The target is the (S)-ureidoglycine aminohydrolase cupin domain-containing protein from Prochlorococcus.

Target sequence: MKVLISSPCSASVIIQYGIKSWPIWECEPSKFQWNYPDKEICLIIEGQAKINTQNGDIYVIKAGDLVEFPAGLNCEWEVTKTIKKHYRLGS

Starting nanobody (VHH), numbered sequentially along the chain: EVQLAESGGGLVEPGGSLRLSCAASGRTSGIQVMGWGRQAPGKQRELVATINSGGYTSYVDSVKGRFTISRDNAKNTVYLQMNSLKPEDTAVYYCNAKVEDSDGYMRQSWGQGTQVTVSS

Predicted complex (target, then binder):
Amino acid sequence: MKVLISSPCSASVIIQYGIKSWPIWECEPSKFQWNYPDKEICLIIEGQAKINTQNGDIYVIKAGDLVEFPAGLNCEWEVTKTIKKHYRLGS
Amino acid sequence: EVQLAESGGGLVEPGGSLRLSCAASGRTSGIQVMGWGRQAPGKQRELVATINSGGYTSYVDSVKGRFTISRDNAKNTVYLQMNSLKPEDTAVYYCNAKVEDSDGYMRQSWGQGTQVTVSS
Repeated sequence: MKVLISSPCSASVIIQYGIKSWPIWECEPSKFQWNYPDKEICLIIEGQAKINTQNGDIYVIKAGDLVEFPAGLNCEWEVTKTIKKHYRLGS
Repeated sequence: EVQLAESGGGLVEPGGSLRLSCAASGRTSGIQVMGWGRQAPGKQRELVATINSGGYTSYVDSVKGRFTISRDNAKNTVYLQMNSLKPEDTAVYYCNAKVEDSDGYMRQSWGQGTQVTVSS
């Protein structure tokens, strides 16, 4: 089970998926455990975070990245710069 | 909407202890993470301790080993036990809830804050 990252997300993908119409979420610097009961796809607008998954994989995500968190993922978020993202939950 | 009510702040000497409580009410069924943030004067607010719905906790390095977050089994109240307090722990402490609604939206709620002052 893997986090998928497109870095940077292409402009054509942003337009094709209508990402700019997705809701926005912000998160200040923090550490927290997150369980993904459903898939999340998000475009990072601002900030940076480290994602440490249960199986020991580490991902750094930053502004410009399109990130997919698969359903069933458990991870620790470490937000190092305030995150702002467009996101969509579910399939 | 989730409403959060904090209590337990106060003035304490270095090396002392304090216990904060936060009661959540309203639409609590979607809460995935609860936690405690703090904001010192002139600083960005940071979430220092969290507990998720499965009971897993996370701490920032500056509080690890000194602070313990816990949750009432009823899922509506969290506590922060703060031991070995230092002057740099002085801040307004805010309860936080991260919510995933069944309608596919993510939300955060913050409480009004409770002052913790650590000074000699």

All structures and outcomes here are computed predictions, not laboratory measurements.

The starting binder, which serves as the first reference, is altered by Y59T in CDR2. Its predicted grip on the target is thereby greatly loosened. Y59 only grazes target K31, yet the threonine design cannot be placed reliably on the target. So faint a contact does not explain the loss, and the ring may instead support the binder's own structure.

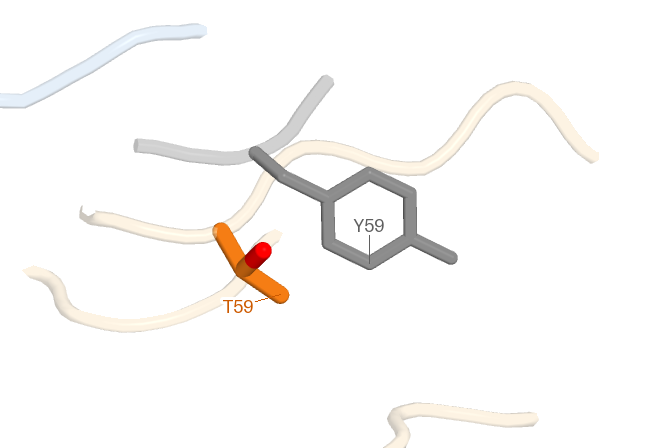
Y59T, with no target residue near enough to draw; close-ups show old side chains in gray, new ones in orange and target residues in blue. The close-ups each come from a single predicted structure, whose polar contacts are dashed; the discussion ignores those that don't recur across predictions.

With E100L and G104W in CDR3, the binder is predicted to grip the target better. E100 lies against target L89 but near the like-charged D38, whereas leucine keeps L89 and adds P37. G104 only skims target Y87 and L89, while tryptophan rests on D38 and L89. Relieved repulsion and added nonpolar contact may both help, although binder Q32 loses its hydrogen bond to the target N35 backbone. This design becomes the reference.

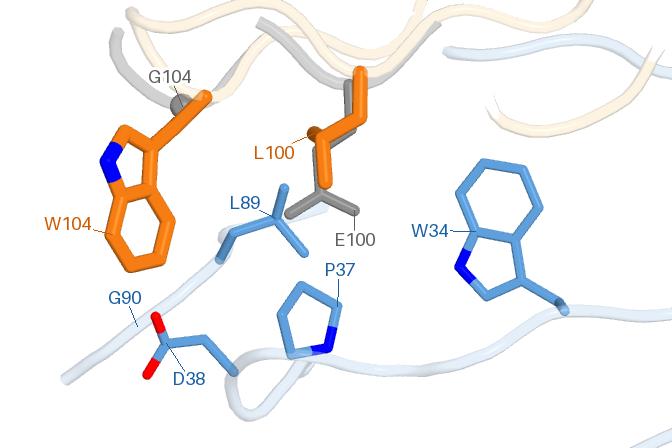
E100L and G104W with target W34, P37, D38, L89 and G90.

Introduced into CDR2, N52I gives a predicted affinity that is severely compromised. N52 lies against target Q33, and no dependable binding mode emerges with isoleucine. A branched hydrocarbon probably suits this polar neighbor less well than an amide does.

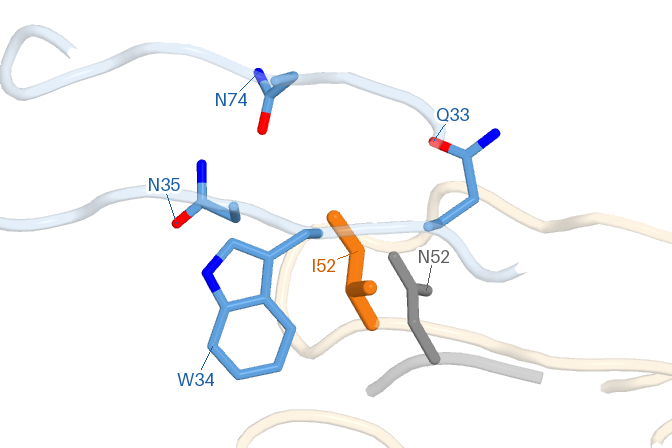
N52I with target Q33, W34, N35 and N74.

With Y56R and S58A in CDR2, modelled binding comes out far weaker than for the reference. Y56 contacts target Q33, and S58 touches target K31 and hydrogen-bonds to E76. Alanine cannot make that bond, but the design's placement is uncertain and neither mutation can be singled out.

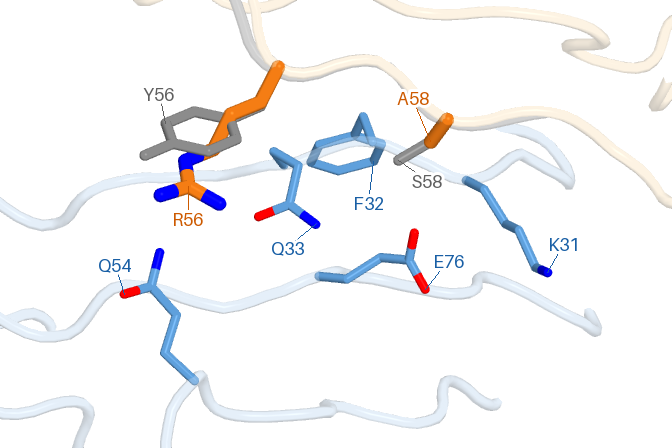
Y56R and S58A, laid onto the reference pose, with target K31, F32, Q33, Q54 and E76.

The binder is altered by T50V in CDR2 and K98R in CDR3. Its predicted grip is thereby much loosened. T50 hydrogen-bonds to the target K31 backbone and touches F32, while K98 lies along target W25 and F32. Valine lacks the hydroxyl and arginine brings a broader charged tip, and either could explain why no reliable complex is found.

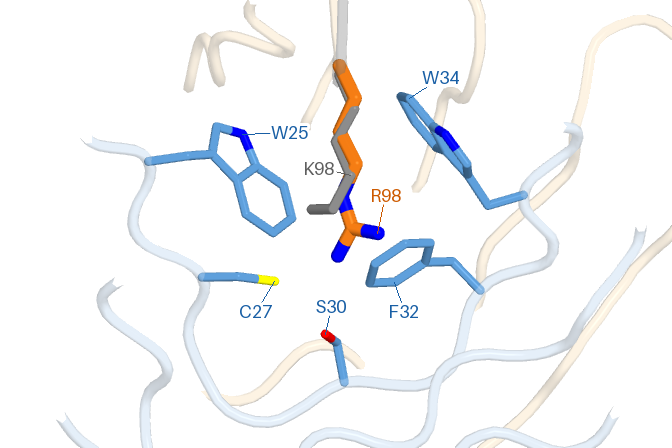
K98R, laid onto the reference pose, with target W25, C27, S30, F32 and W34.

With Y59W in CDR2 and Y105I in CDR3, the binder is expected to grip the target far worse. In the reference, Y59 brushes target K31 and Y105 leans on target P23. The new arrangement is unresolved, so extra bulk at 59 cannot be separated from the loss of a ring, a common partner for proline, at 105.

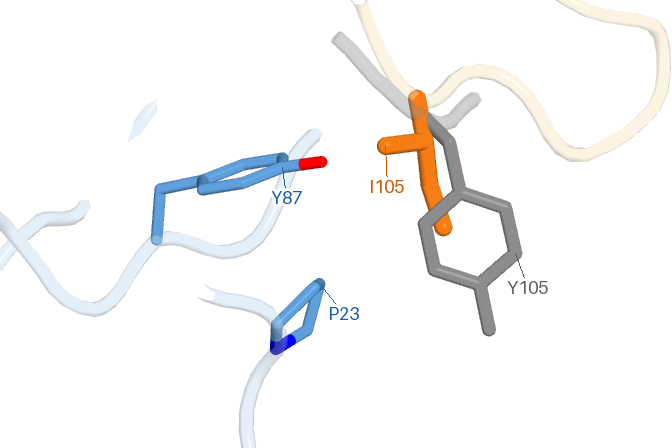
Y105I, laid onto the reference pose, with target P23 and Y87.

Introduced into CDR3, K98F and Q108L give a sharply reduced predicted affinity, with no trustworthy docking geometry. Phenylalanine may be too rigid to follow K98 along target W25 and F32, and leucine cannot replace the hydrogen bond from Q108 to the target E26 backbone.

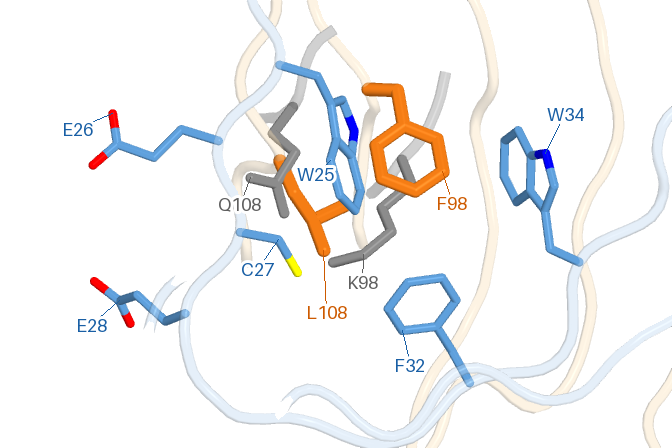
K98F and Q108L with target W25, E26, C27, E28, F32 and W34.

With G54N in CDR2 and Y105H in CDR3, computed binding comes out stronger than for the reference. G54 has no lasting contact with the target, whereas asparagine hydrogen-bonds to target N35. Histidine keeps a ring against target P23, as tyrosine does. The added bond is a plausible source of the gain, though neither mutation is tested alone. Both are carried forward.

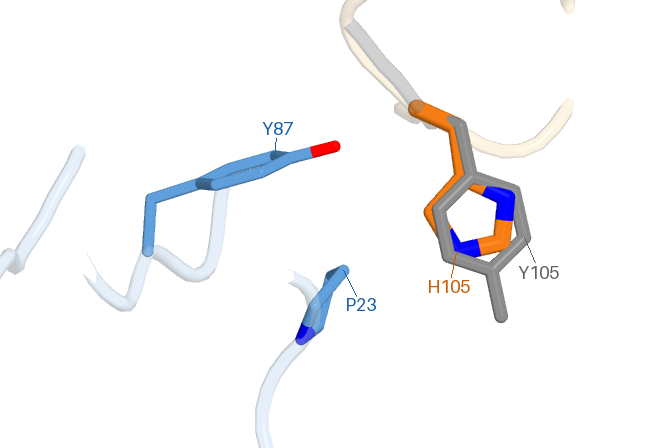
Y105H with target P23 and Y87.

The binder is altered by N52G in CDR2 and L100P in CDR3. Its modelled grip is thereby greatly weakened. In the current reference, N52 touches target Q33 and hydrogen-bonds to N35, while L100 covers target P37 and L89. Glycine removes the amide and proline may distort CDR3, but the design docks too uncertainly to tell which matters.

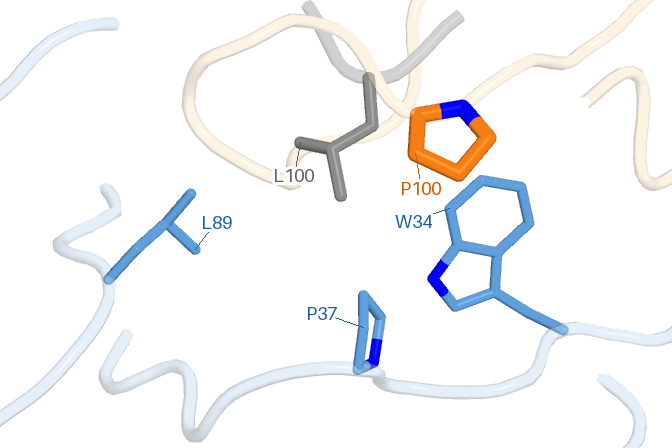
L100P with target W34, P37 and L89.

With V33M in CDR1 and Q108N in CDR3, the binder is predicted to hold the target far less well, and it finds no settled position. Methionine may crowd target F32 and W34, against which V33 sits. Asparagine may be too short to reach the target E26 backbone as Q108 does.

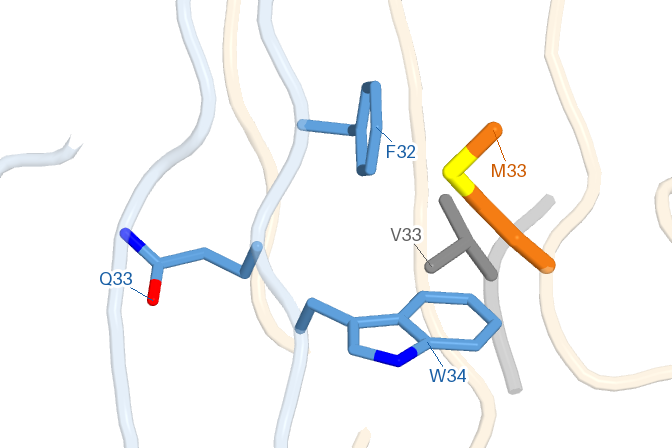
V33M with target F32, Q33 and W34.

Introduced into CDR3, W104I gives a predicted affinity that is heavily compromised. W104 spreads across target P37, D38 and L89, whereas the isoleucine design cannot be positioned with any certainty. Nonpolar character alone appears insufficient here, and the broad, flat indole probably matters.

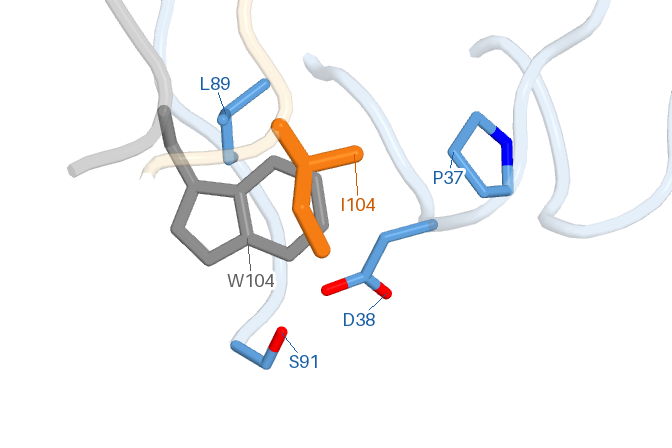
W104I with target P37, D38, L89 and S91.

With K98M in CDR3, modelled binding comes out stronger than for the reference. Methionine keeps the lysine's contacts with target W25 and F32 and also reaches W34. It is similarly slender and flexible but uncharged, which likely suits this aromatic cluster. Elsewhere, binder D61 gains a salt bridge with target K31, and binder M106 loses contact with target L89. This design is the new reference.

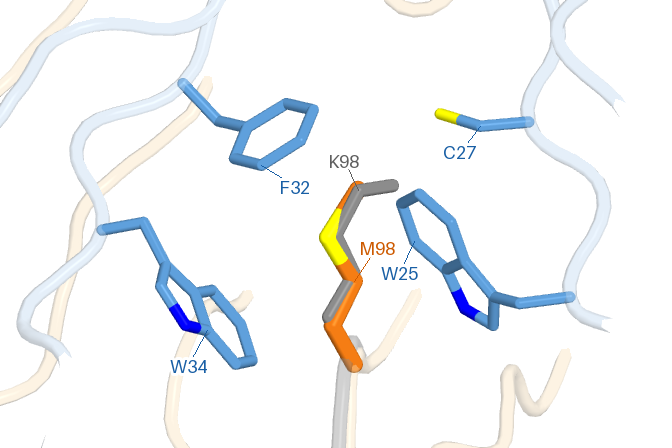
K98M with target W25, C27, F32 and W34.

The binder is altered by V33A in CDR1. Its predicted grip is thereby loosened considerably, and no credible complex is obtained. V33 fits against target F32 and W34, and alanine presumably leaves a gap beside these rings.

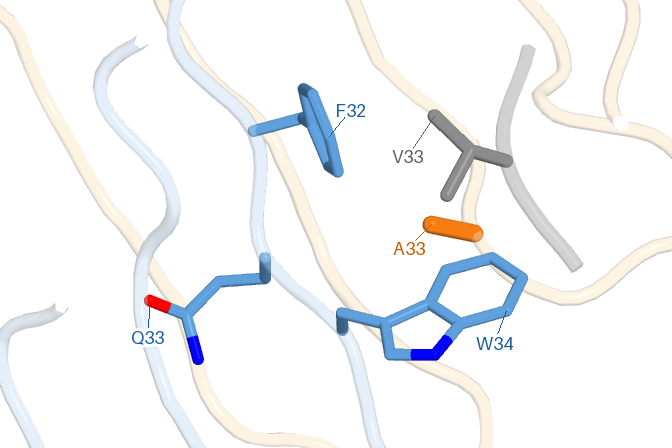
V33A with target F32, Q33 and W34.

With Y59F in CDR2, the binder is expected to grip the target about the same. Phenylalanine grazes target K31 just as tyrosine does, so the hydroxyl seems dispensable. Set beside the threonine result, this suggests that the ring is what counts. The reference keeps Y59.

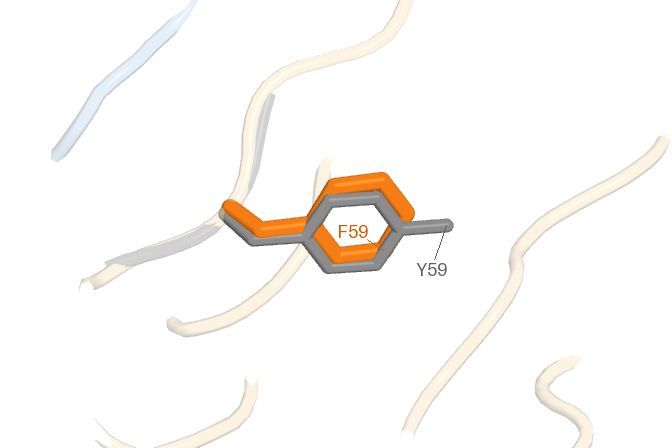
Y59F, with no target residue near enough to draw.

Introduced together, Y56F in CDR2 and L100F in CDR3 give a much lower predicted affinity. F56 still touches target Q33, while F100 keeps target L89 but exchanges P37 for W34. Binder V33 loses target F32, binder Q44 loses its contact with target P29, and binder N54 no longer bonds to target N35. The larger side chain at 100 may shift the binder, although Y56F could also contribute.

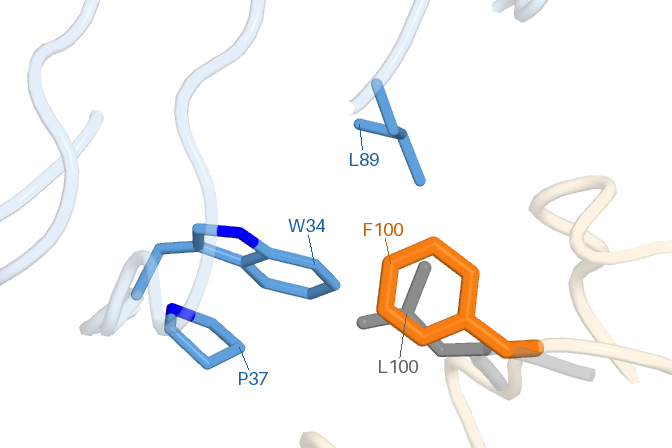
L100F with target W34, P37 and L89.

With W104G in CDR3, computed binding comes out weaker than for the reference. Tryptophan covers target P37 and L89, while glycine only skims Y87 and L89. Binder L100 also loses target P37, and binder N52 and N54 lose their hydrogen bonds to target N35. This reversion shows that W104 contributes in its own right, perhaps by steadying other contacts.

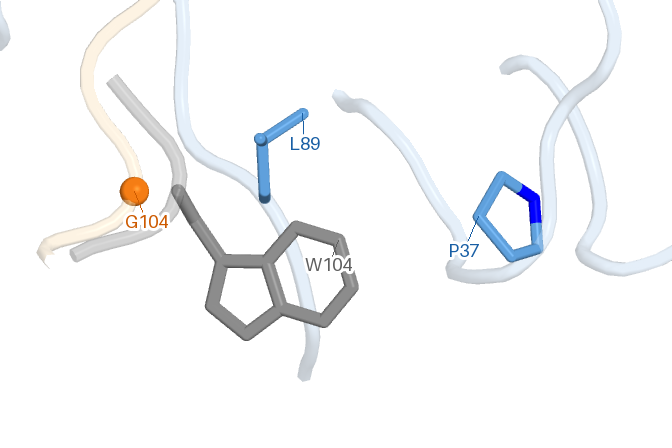
W104G with target P37 and L89.

The binder is altered by Y56L in CDR2. Its predicted grip is thereby tightened. Leucine lies against target Q33 as tyrosine does, and binder framework residue E46 gains contact with target P29. The smaller side chain may let the binder settle more closely, though the local contacts do not explain the gain. This design becomes the reference.

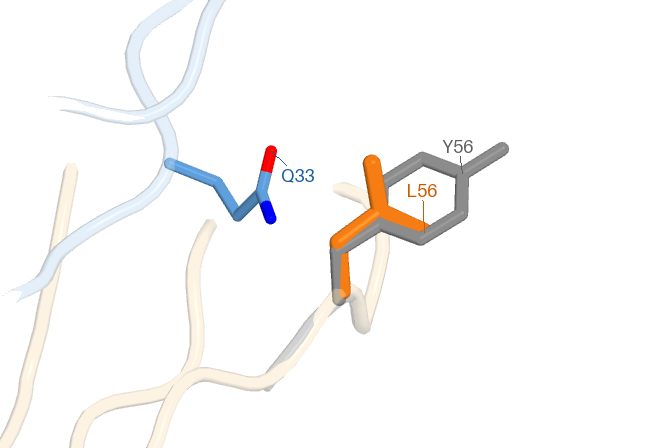
Y56L with target Q33.

With Q32N in CDR1 and W104G in CDR3, the binder is predicted to grip the target far worse. N32 keeps the contact with target W34 and adds a hydrogen bond to the N35 backbone, but G104 gives up target P37 and D38 and scarcely meets L89. Binder N52 trades its bond to target N35 for one to the Q33 backbone. Target P29 loses both its contact with binder E46 and its backbone hydrogen bond with binder L47. The earlier reversion implicates W104G, but the share of Q32N is unknown.

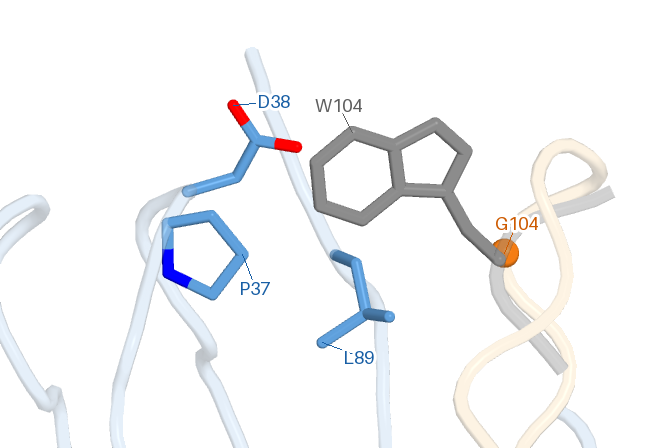
W104G with target P37, D38 and L89.

The best design carries G54N, Y56L, K98M, E100L, G104W and Y105H. Its interface is modelled with confidence, and it is predicted to bind far better than the starting nanobody.

Final sequence: EVQLAESGGGLVEPGGSLRLSCAASGRTSGIQVMGWGRQAPGKQRELVATINSNGLTSYVDSVKGRFTISRDNAKNTVYLQMNSLKPEDTAVYYCNAMVLDSDWHMRQSWGQGTQVTVSS

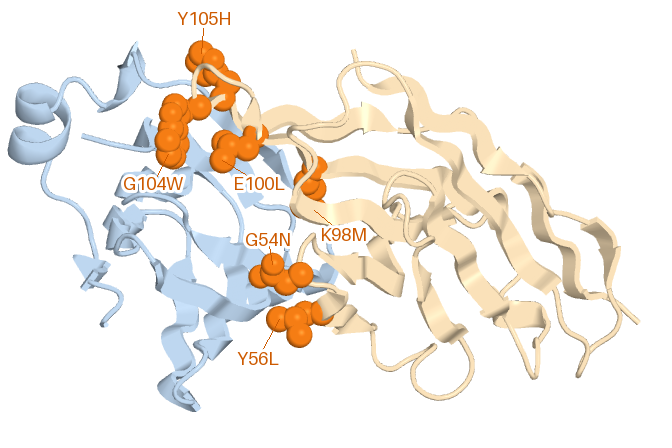
The final complex, with the target in pale blue, the binder in pale orange and side chains that differ from the start as orange spheres.

The predictions favor well-fitted nonpolar side chains over the target's hydrophobic surfaces. Around target W25, F32 and W34, these are a flexible, uncharged methionine at binder position 98 and valine at 33, with M106 extending to target Y87. Near target P37, D38 and L89, they are leucine at 100 and tryptophan at 104. Leucine at 56 suits target Q33, histidine at 105 meets target P23, and position 59 is best left as tyrosine or phenylalanine.

The favored design also keeps polar partners along the target's exposed strands. Binder N52 and N54 bond to target N35, and binder S58 to target Q33 and E76. Binder L47, T50, M106 and Q108 bond to the target at P29, K31, Y87 and E26, respectively. In the framework, Q44 bonds to target T82, and R45 and D61 form salt bridges with target E28 and K31.

The predictions argue against alanine at 33, isoleucine at 52, threonine at 59, and glycine or isoleucine at 104. Paired mutations suggest, less firmly, avoiding an acid, proline or phenylalanine at 100, bulkier groups at 33 or 98, and the loss of hydrogen-bonding side chains at 50, 58 or 108.